Biochemist: A tryptophan sits beside a pair of aspartates at this site on otoconin-22, a phospholipase A2 homolog from Xenopus laevis.

The target sequence is: TPAQFDEMIKVTTIIYGLANFSDYGCHCGLNNQGMPVDDIDWCCHSQDCCYNKAEMSGCNPVTQTYRFYVEEQKKVECMKASNRCEKMICECDEKAANCFRKELEDYNIYFRNFSSLGACRGPRPFC

The starting minibinder, 82 residues long, is: MSENEGLLFAFFRVAVFDYQRAGGAKKLSLDTKARLFEEFLRRYGLDPDEEYEKVKSDPDHLDRFREAVFELVAEYVRRERQ

In silico complex, binder last:
């Protein structure tokens, strides 16, 4: 769920949490239109695709909880879950959190609420 | 910088990003993008507040804005290769 994803982001990025990405660019949070505006936004587009795949498999990323643990160097590891959905969702979130950490230097405060400006243009990339 | 200038810079950065993704340049640092943005404003004699309003409200103007950014970045890339 978003609660676990928030924890995961805080672990991998240290100074950021879900609030920093909940309405960012054109694909982060509930946003889902136009071309991604930076590499962070591409992280979000990829997570959207990952969630869609999980949803097509009968999973619900919004409501289904999972557990993860933190290894040395702030590396997250998804628990060996008893069901497929927990594993799929956790891996979607892990990839996104690692993607954010990798691209963190590119974070742009002016991309907060960018979609509400009507600025998300062009074709939405396929998964 | 003012809020409108920051937002105009955000549109500038989107255009730079699009140019980079199309294979036109390697990823530019934030400092380089800021310097190119200042050059862009100077070259075209732009007031950031006025330009932002045009970019925000007129899709054809946004297209021309993006093309001008592409040209500036292409010129920068050529200079750096020499």
């Amino acid at each position: 769920t978003p609660a676990q994803f928030d924890e995961m982001i805080k672990v991998t990025t240290i100074i950021y949490g879900l609030a920093n990405f909940s309405d960012y660019g054109c694909h982060c949070g509930l946003n889902n239109q136009g071309m991604p505006v930076d590499d962070i936004d591409w992280c979000c587009h990829s997570q959207d695709c990952c969630y869609n795949k999980a949803e097509m498999s009968g999973c619900n990323p919004v409501t289904q909880t999972y557990r993860f643990y933190v290894e040395e160097q702030k590396k997250v590891e998804c628990m060996k879950a008893s069901n497929r959905c927990e594993k799929m969702i956790c891996e979607c979130d892990e990839k996104a959190a690692n993607c954010f950490r990798k691209e963190l230097e590119d974070y742009n405060i002016y991309f907060r609420n960018f979609s509400s400006l009507g600025a998300c243009r062009g074709p939405r990339p396929f998964c | 910088m003012s809020e409108n200038e920051g937002l105009l810079f955000a549109f500038f950065r989107v255009a730079v990003f699009d140019y980079q993704r199309a294979g036109g340049a390697k990823k530019l640092s934030l400092d380089t993008k800021a310097r190119l943005f200042e050059e862009f404003l100077r070259r075209y004699g732009l007031d950031p507040d006025e330009e932002y309003e045009k970019v925000k409200s007129d899709p054809d103007h946004l297209d021309r804005f993006r093309e001008a950014v592409f040209e500036l970045v292409a010129e920068y890339v050529r200079r750096e290769r020499q």

How do they meet?

Structural biologist: Mostly through the binder's first helix, which runs from that tryptophan, target Trp42, to an aromatic patch of target Tyr110, Phe111 and Phe114. Every structure and outcome here is a prediction, with no measurement behind it. Substitutions are always in the binder, and the partners they touch are the target's.

Biochemist: The starting design is the current lead. In p.Val14Ala + p.Leu62Arg, the original valine touches target Val37 and Phe111, and the leucine, in helix 4, touches Arg121. Is that a gain or a loss for binding?

Structural biologist: Seemingly a large loss, with no reliable complex predicted. Binder Arg62 may repel target Arg121, though this round cannot separate the substitutions.

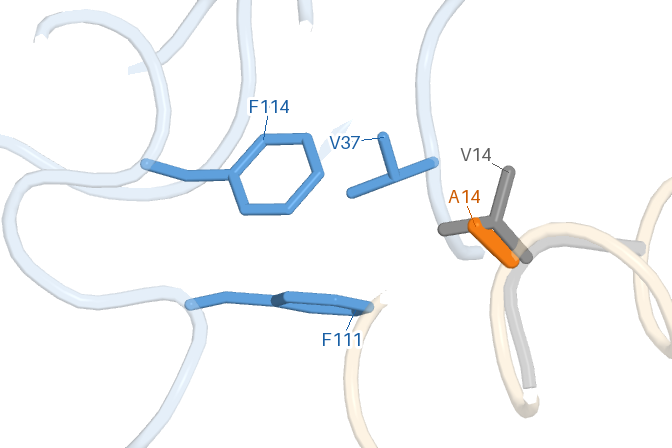
The p.Val14Ala site, with the old side chain gray, the new one orange, and target Val37, Phe111 and Phe114 blue. In every panel, a dashed line is a polar contact in that particular model; the text goes by what most predictions agree on, which may be fewer bonds.

Biochemist: Binder Glu3 grazes target Tyr110, Phe11 rests on Phe114 and Ala119, and Tyr52 in helix 3 brushes Leu117. Is binding preserved, improved or reduced following p.Glu3Met + p.Phe11Val + p.Tyr52Phe?

Structural biologist: Sharply reduced in the prediction, which cannot place the binder with confidence. Valine may be too short to replace the ring at position 11.

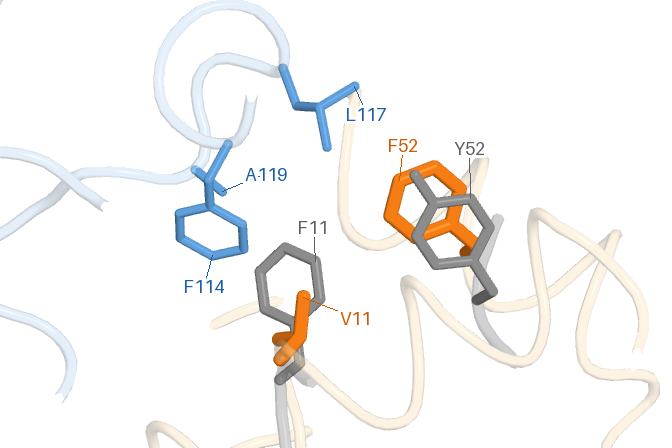
Binder p.Phe11Val + p.Tyr52Phe beside target Phe114, Leu117 and Ala119.

Biochemist: Binder Phe17 lies against target Val37, Asp38, Asp39 and Trp42, while Arg21 touches Trp42 and forms a salt bridge with Asp39. Up, down or flat for p.Phe17His + p.Arg21Met?

Structural biologist: Predicted binding is far down, and no convincing arrangement emerges. A smaller, more polar ring and a lost positive charge could both contribute.

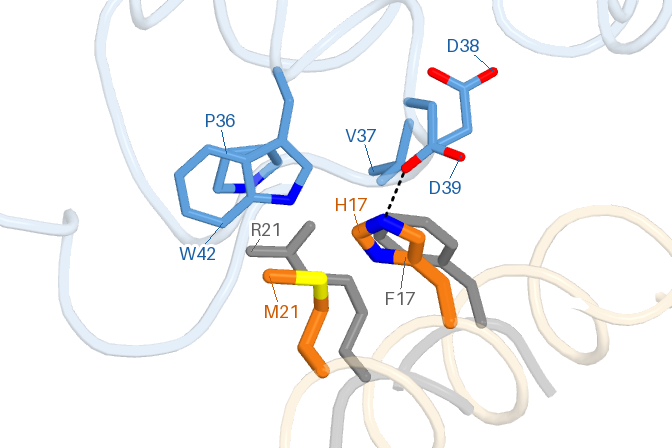
Binder p.Phe17His + p.Arg21Met near target Val37, Asp39 and Trp42.

Biochemist: Rate p.Glu3Met + p.Phe17Tyr + p.Leu62Met, at positions facing target Tyr110, the Trp42 patch and Arg121 respectively: helps, hurts or neutral?

Structural biologist: About neutral as computed, so it is not kept. Binder Met3 settles against Tyr110, Met62 keeps Arg121, and Tyr17 retains the ring contacts while adding hydrogen bonds to Asp39 and Trp42. Binder Arg66 now approaches target Arg121, and repulsion might offset any benefit.

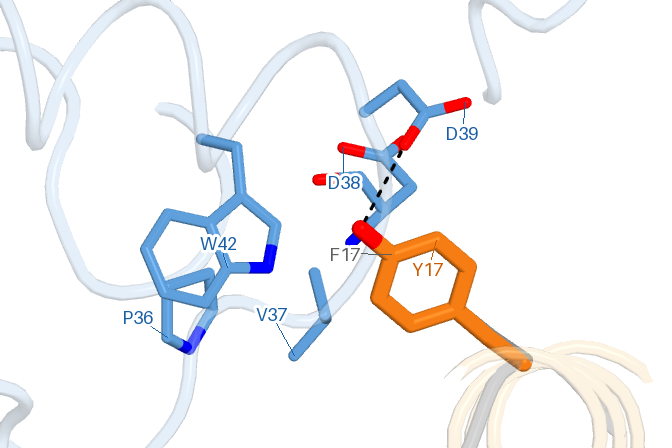
Binder p.Phe17Tyr with target Val37, Asp38, Asp39 and Trp42.

Biochemist: Binder Gly6 only skims target Tyr110, and Phe17 still adjoins Trp42. Does p.Gly6Tyr + p.Phe17Trp lose or gain affinity relative to the current lead?

Structural biologist: It is predicted to lose a great deal, leaving no dependable interface. Both replacements add bulk, so crowding is plausible at either.

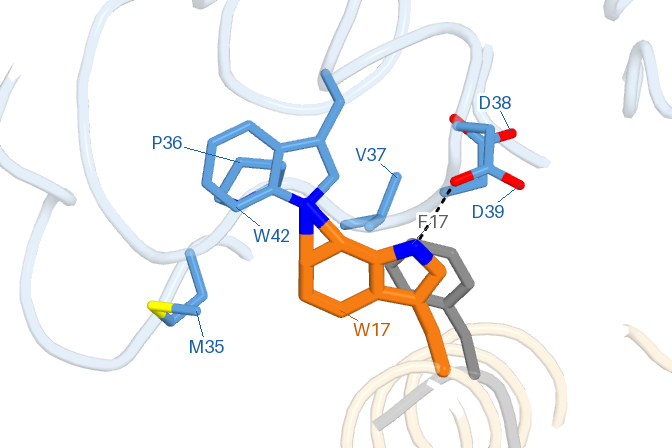
Binder p.Phe17Trp beside target Val37, Asp39 and Trp42.

Biochemist: Binder Ala10 touches target Phe111, Val14 touches Val37 and Phe111, and Arg21 pairs with Asp39. Is p.Ala10Asn + p.Val14Leu + p.Arg21His a gain or a loss?

Structural biologist: A heavy predicted loss, without a trustworthy complex. Larger side chains at 10 and 14 may push the helix away, and histidine is a short, mostly uncharged substitute for arginine.

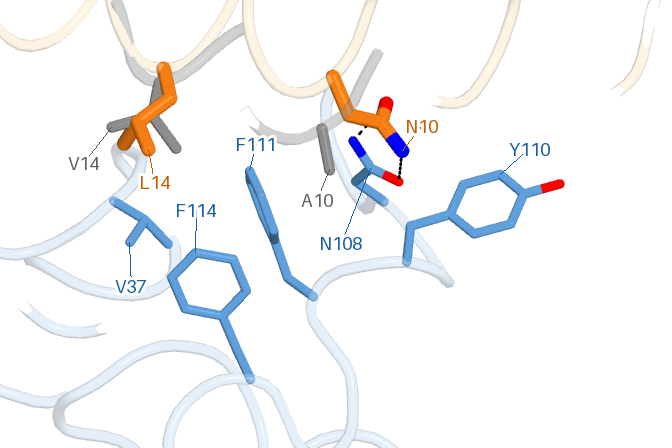
Binder p.Ala10Asn + p.Val14Leu facing target Val37, Tyr110, Phe111 and Phe114.

Biochemist: With p.Phe11Glu + p.Phe17Arg, charges replace the rings touching target Phe114 and Trp42. Is binding preserved, improved or reduced?

Structural biologist: Greatly reduced, by prediction, and the binder finds no clear seat. Arginine might look suited to the nearby aspartates, but removing both rings probably sacrifices too much nonpolar packing.

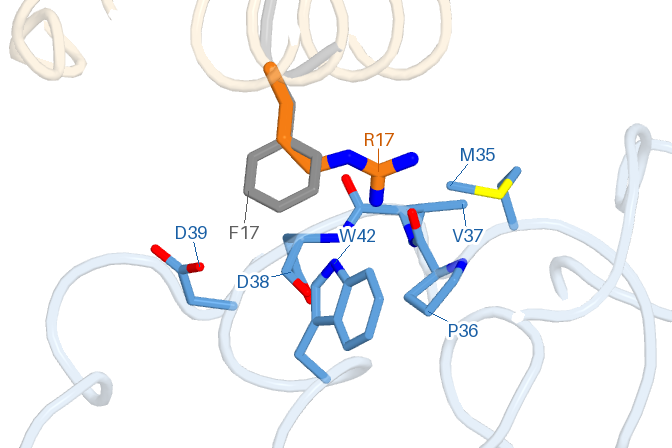
Binder p.Phe17Arg overlaid on the earlier pose, near target Asp38, Asp39 and Trp42.

Biochemist: Binder Arg13 hydrogen-bonds to the backbone of target Asp106 and touches Asn108. Lys54 and Lys56, in helix 3, lack regular partners. Up, down or flat for p.Arg13Leu + p.Lys54Arg + p.Lys56Tyr?

Structural biologist: Down, as modelled. Binder Leu13 meets Phe111, and Tyr56 hydrogen-bonds to the Leu117 backbone, but binder Leu7 loses Tyr110 and Phe11 loses Phe114. The new contacts may come at the expense of helix 1's fit.

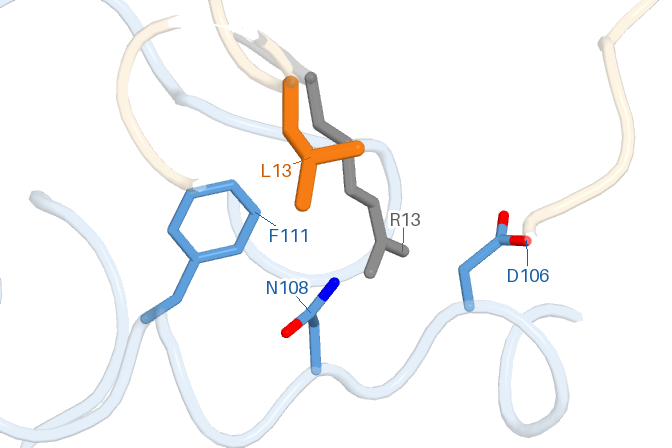
Binder p.Arg13Leu with target Asp106, Asn108 and Phe111.

Biochemist: Rate p.Glu3Trp + p.Ala10Phe, where the glutamate grazes target Tyr110 and the alanine sits against Phe111: helps, hurts or neutral?

Structural biologist: It hurts predicted binding badly, and the placement becomes uncertain. An aromatic patch need not welcome more rings, and position 10 probably lacks room for one.

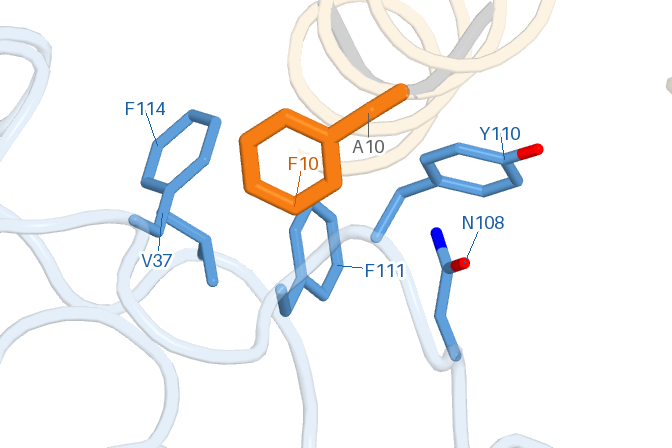
Binder p.Ala10Phe overlaid on the earlier pose, near target Tyr110, Phe111 and Phe114.

Biochemist: Binder Leu7 leans on target Tyr110, and Ala10 on Phe111. Does p.Leu7Ile + p.Ala10Trp lose or gain affinity?

Structural biologist: Expected affinity falls steeply, with no credible complex. That again suggests crowding at 10, although isoleucine may contribute. The starting design remains the current lead.

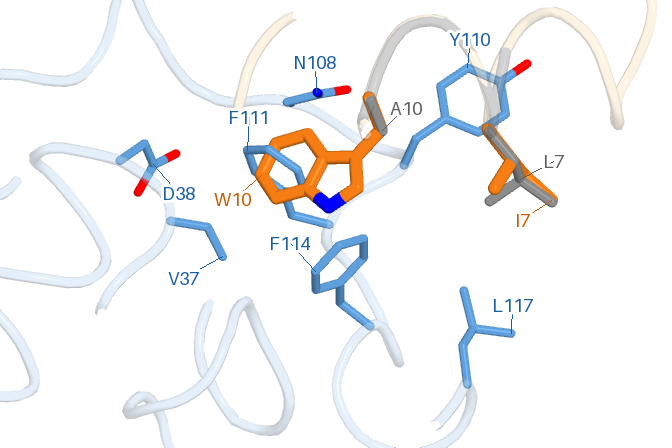
Binder p.Leu7Ile + p.Ala10Trp overlaid on the earlier pose, near target Tyr110, Phe111 and Leu117.

Biochemist: Binder Phe9 in helix 1 and Leu30 in helix 2 make no lasting contact, while Val14 touches target Val37 and Phe111. Is p.Phe9Tyr + p.Val14Ala + p.Leu30Gln a gain or a loss?

Structural biologist: A predicted gain, and all three enter the current lead. Binder Gln30 hydrogen-bonds to the backbone of target Glu105 and Asp106, which a leucine side chain cannot do. Tyr9 brushes Asn108, and Ala14 keeps the valine's partners. Binder Ala10 adds Tyr110 and Phe114, and Met1 reaches Tyr110 as Leu7 loosens from it.

The glutamine's bonds are a plausible cause, though not isolated. Since alanine is tolerated at 14 here, Arg62 becomes the likelier culprit in the first round.

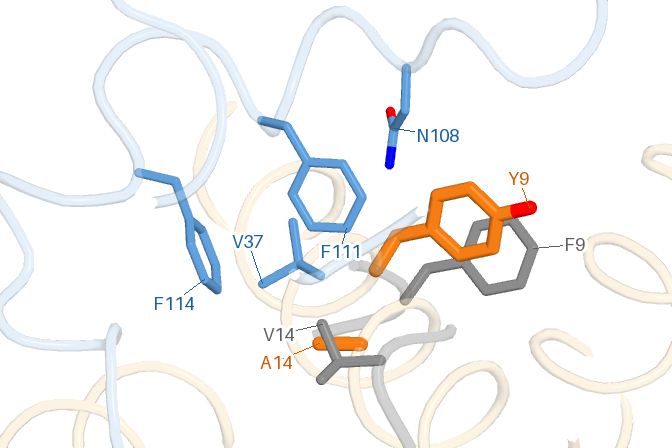
Binder p.Phe9Tyr + p.Val14Ala with target Val37, Asn108, Phe111 and Phe114.

Biochemist: Binder Leu7 now just skims target Tyr110 and Leu117, while Arg13 bonds to the Asp106 backbone and touches Asn108 and Phe111. Is binding preserved, improved or reduced following p.Leu7Lys + p.Arg13Leu?

Structural biologist: Improved in the prediction, so both are carried forward. Binder Lys7 lies against Leu117, and Leu13 keeps Asn108 and Phe111 without the hydrogen bond. Tyr9 gains Tyr110, Phe11 gains Leu117, and Arg21 regains its salt bridge to Asp39. Meanwhile, binder Leu62 and Asp63 release Arg121, and Gln30 packs less against Glu105. Better seating of helix 1 may outweigh those losses. Leu13 also appeared in a poorer variant, so its company seems to matter.

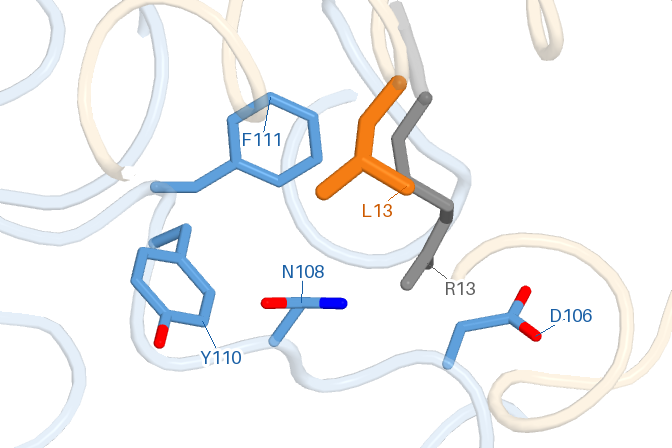
Binder p.Arg13Leu beside target Asp106, Asn108, Tyr110 and Phe111.

Biochemist: The binder's terminal Met1 and its Tyr9 both touch target Tyr110, and Arg21 engages Asp39 and Trp42. Up, down or flat for p.Met1Trp + p.Tyr9Ile + p.Arg21Tyr?

Structural biologist: Far down, as computed. Binder Trp1 and Ile9 still touch Tyr110, and Tyr21 meets target Met35 and Trp42. However, the salt bridge disappears, as do Gln30's bonds to the backbone of target Glu105 and Tyr107. Nonpolar contact apparently fails to compensate for those polar links.

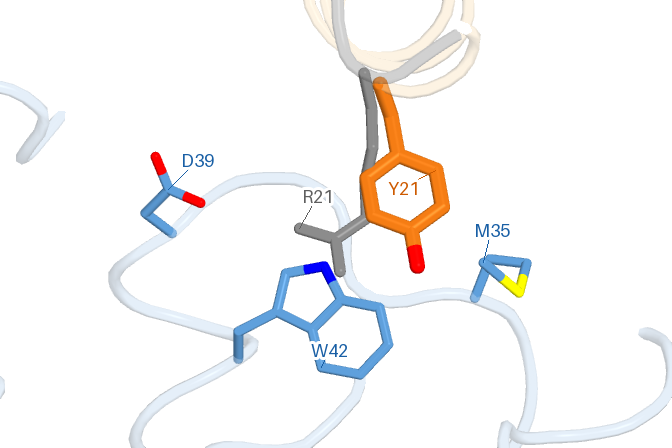
Binder p.Arg21Tyr with target Met35, Asp39 and Trp42.

Biochemist: Binder Lys7 touches target Leu117, Leu13 touches Asn108 and Phe111, and Ala14 touches Val37. Rate p.Lys7Leu + p.Leu13Arg + p.Ala14Val, which restores their starting identities: helps, hurts or neutral?

Structural biologist: Roughly neutral by prediction, so the current lead stays. Binder Arg13 recovers its backbone bond, Val14 also reaches Phe111 and Phe114, Lys33 pairs with Asp106, and helix 4 returns to Arg121, while packing against Leu117 fades. These look like comparable ways to sit on the target. This variant differs from the start only by Tyr9 and Gln30, suggesting that this pair can supply much of the gain.

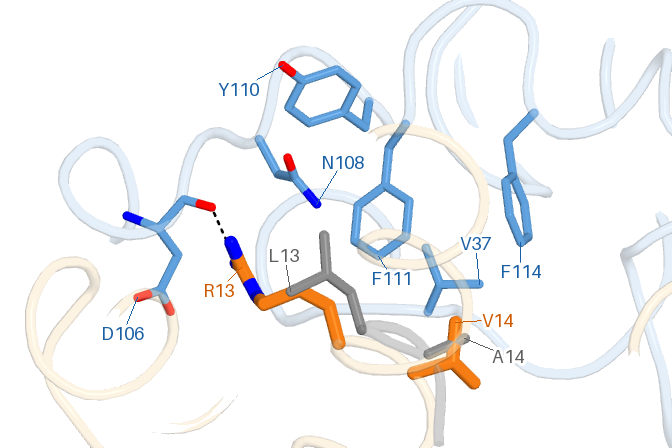
Binder p.Leu13Arg + p.Ala14Val near target Val37, Asp106, Phe111 and Phe114.

Biochemist: Binder Ala10 nestles against the target's aromatic patch, Phe11 touches Leu117 and Ala119, and Leu13 touches Asn108 and Phe111. Is p.Ala10Arg + p.Phe11Tyr + p.Leu13Phe a gain or a loss?

Structural biologist: Seemingly a severe loss, with no settled interface predicted. Every enlargement of Ala10 so far accompanies a large drop, which suggests a tight space, although it never changes alone.

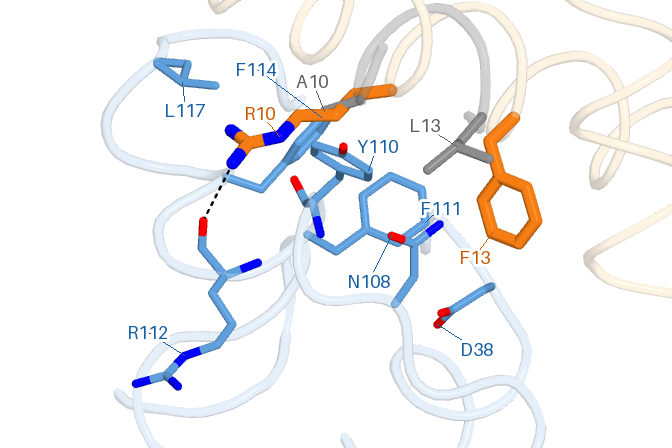
Binder p.Ala10Arg + p.Leu13Phe facing target Asn108, Tyr110, Phe111 and Phe114.

Biochemist: Binder Phe17 covers the Trp42 patch, and Lys27, in a loop, forms salt bridges with target Asp39, Glu103 and Asp106. Gln30 hydrogen-bonds along target Glu105 to Asn108. Is binding preserved, improved or reduced following p.Phe17Arg + p.Lys27Asn + p.Gln30Asn?

Structural biologist: Predicted binding is drastically reduced, and new contacts cannot be assigned reliably. Losing the ring, the lysine's charge and the glutamine's reach probably weakens several anchors together.

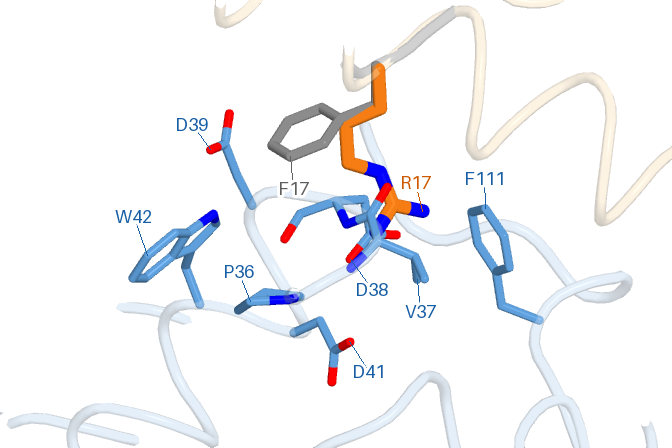
Binder p.Phe17Arg overlaid on the earlier pose, beside target Val37, Asp39 and Trp42.

Biochemist: Binder Gln20 and Gly23, late in helix 1, have no consistent target partners. Does p.Gln20Val + p.Gly23Ala lose or gain affinity relative to the current lead?

Structural biologist: It gains predicted affinity, and both are kept. Neither new residue makes steady contact, so the interface does not explain this. Alanine favors a helix more than glycine does, which might stabilize the binder, but that is conjecture.

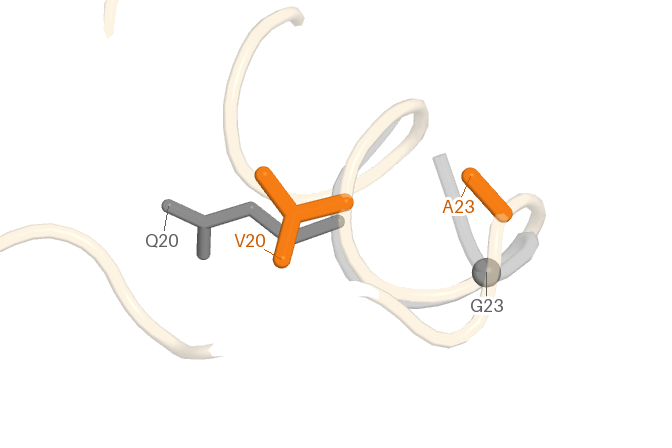
Binder p.Gln20Val + p.Gly23Ala, with no target residue near enough to draw.

Biochemist: Which design comes out best overall?

Structural biologist: That one, with a confidently modelled interface and far better predicted binding than the start. It carries p.Leu7Lys + p.Phe9Tyr + p.Arg13Leu + p.Val14Ala + p.Gln20Val + p.Gly23Ala + p.Leu30Gln.

Its sequence is: MSENEGKLYAFFLAAVFDYVRAAGAKKLSQDTKARLFEEFLRRYGLDPDEEYEKVKSDPDHLDRFREAVFELVAEYVRRERQ

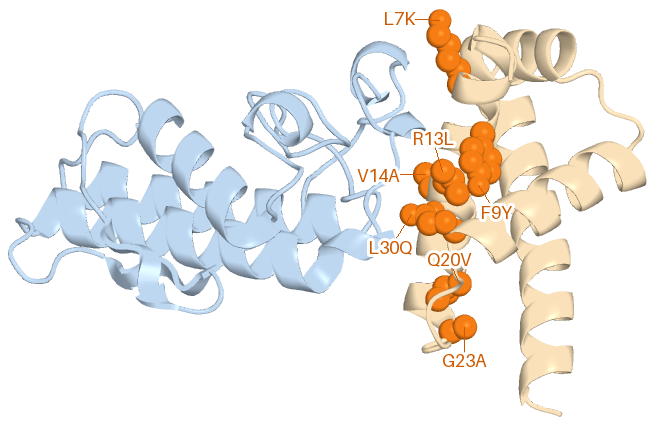
The whole final complex, with the target pale blue, the binder pale orange and side chains that differ from the start as orange spheres.

Biochemist: What does this target want from a binder?

Structural biologist: The predictions favor a closely fitting helix with small side chains facing target Phe111: alanine at binder position 10, and alanine or valine at 14. Around them, they favor binder Tyr9 against Tyr110, Phe11 against Leu117 and Ala119, and phenylalanine, or perhaps tyrosine, at 17 against the Trp42 patch. Positions 7 and 13 allow alternatives, with lysine and leucine in the best design.

For the target's acidic stretches, they favor binder Lys27 among the carboxylates and Gln30 reaching the backbone. Binder Arg21 rests on Trp42, though its bridge to Asp39 comes and goes, and contact with target Arg121 appears dispensable.

Because the substitutions come in groups, the warnings are inferences. The predictions disfavor bulk at 10, removing the ring at 11, histidine, tryptophan or arginine at 17, and giving up the charged or polar side chains at 21, 27 and 30.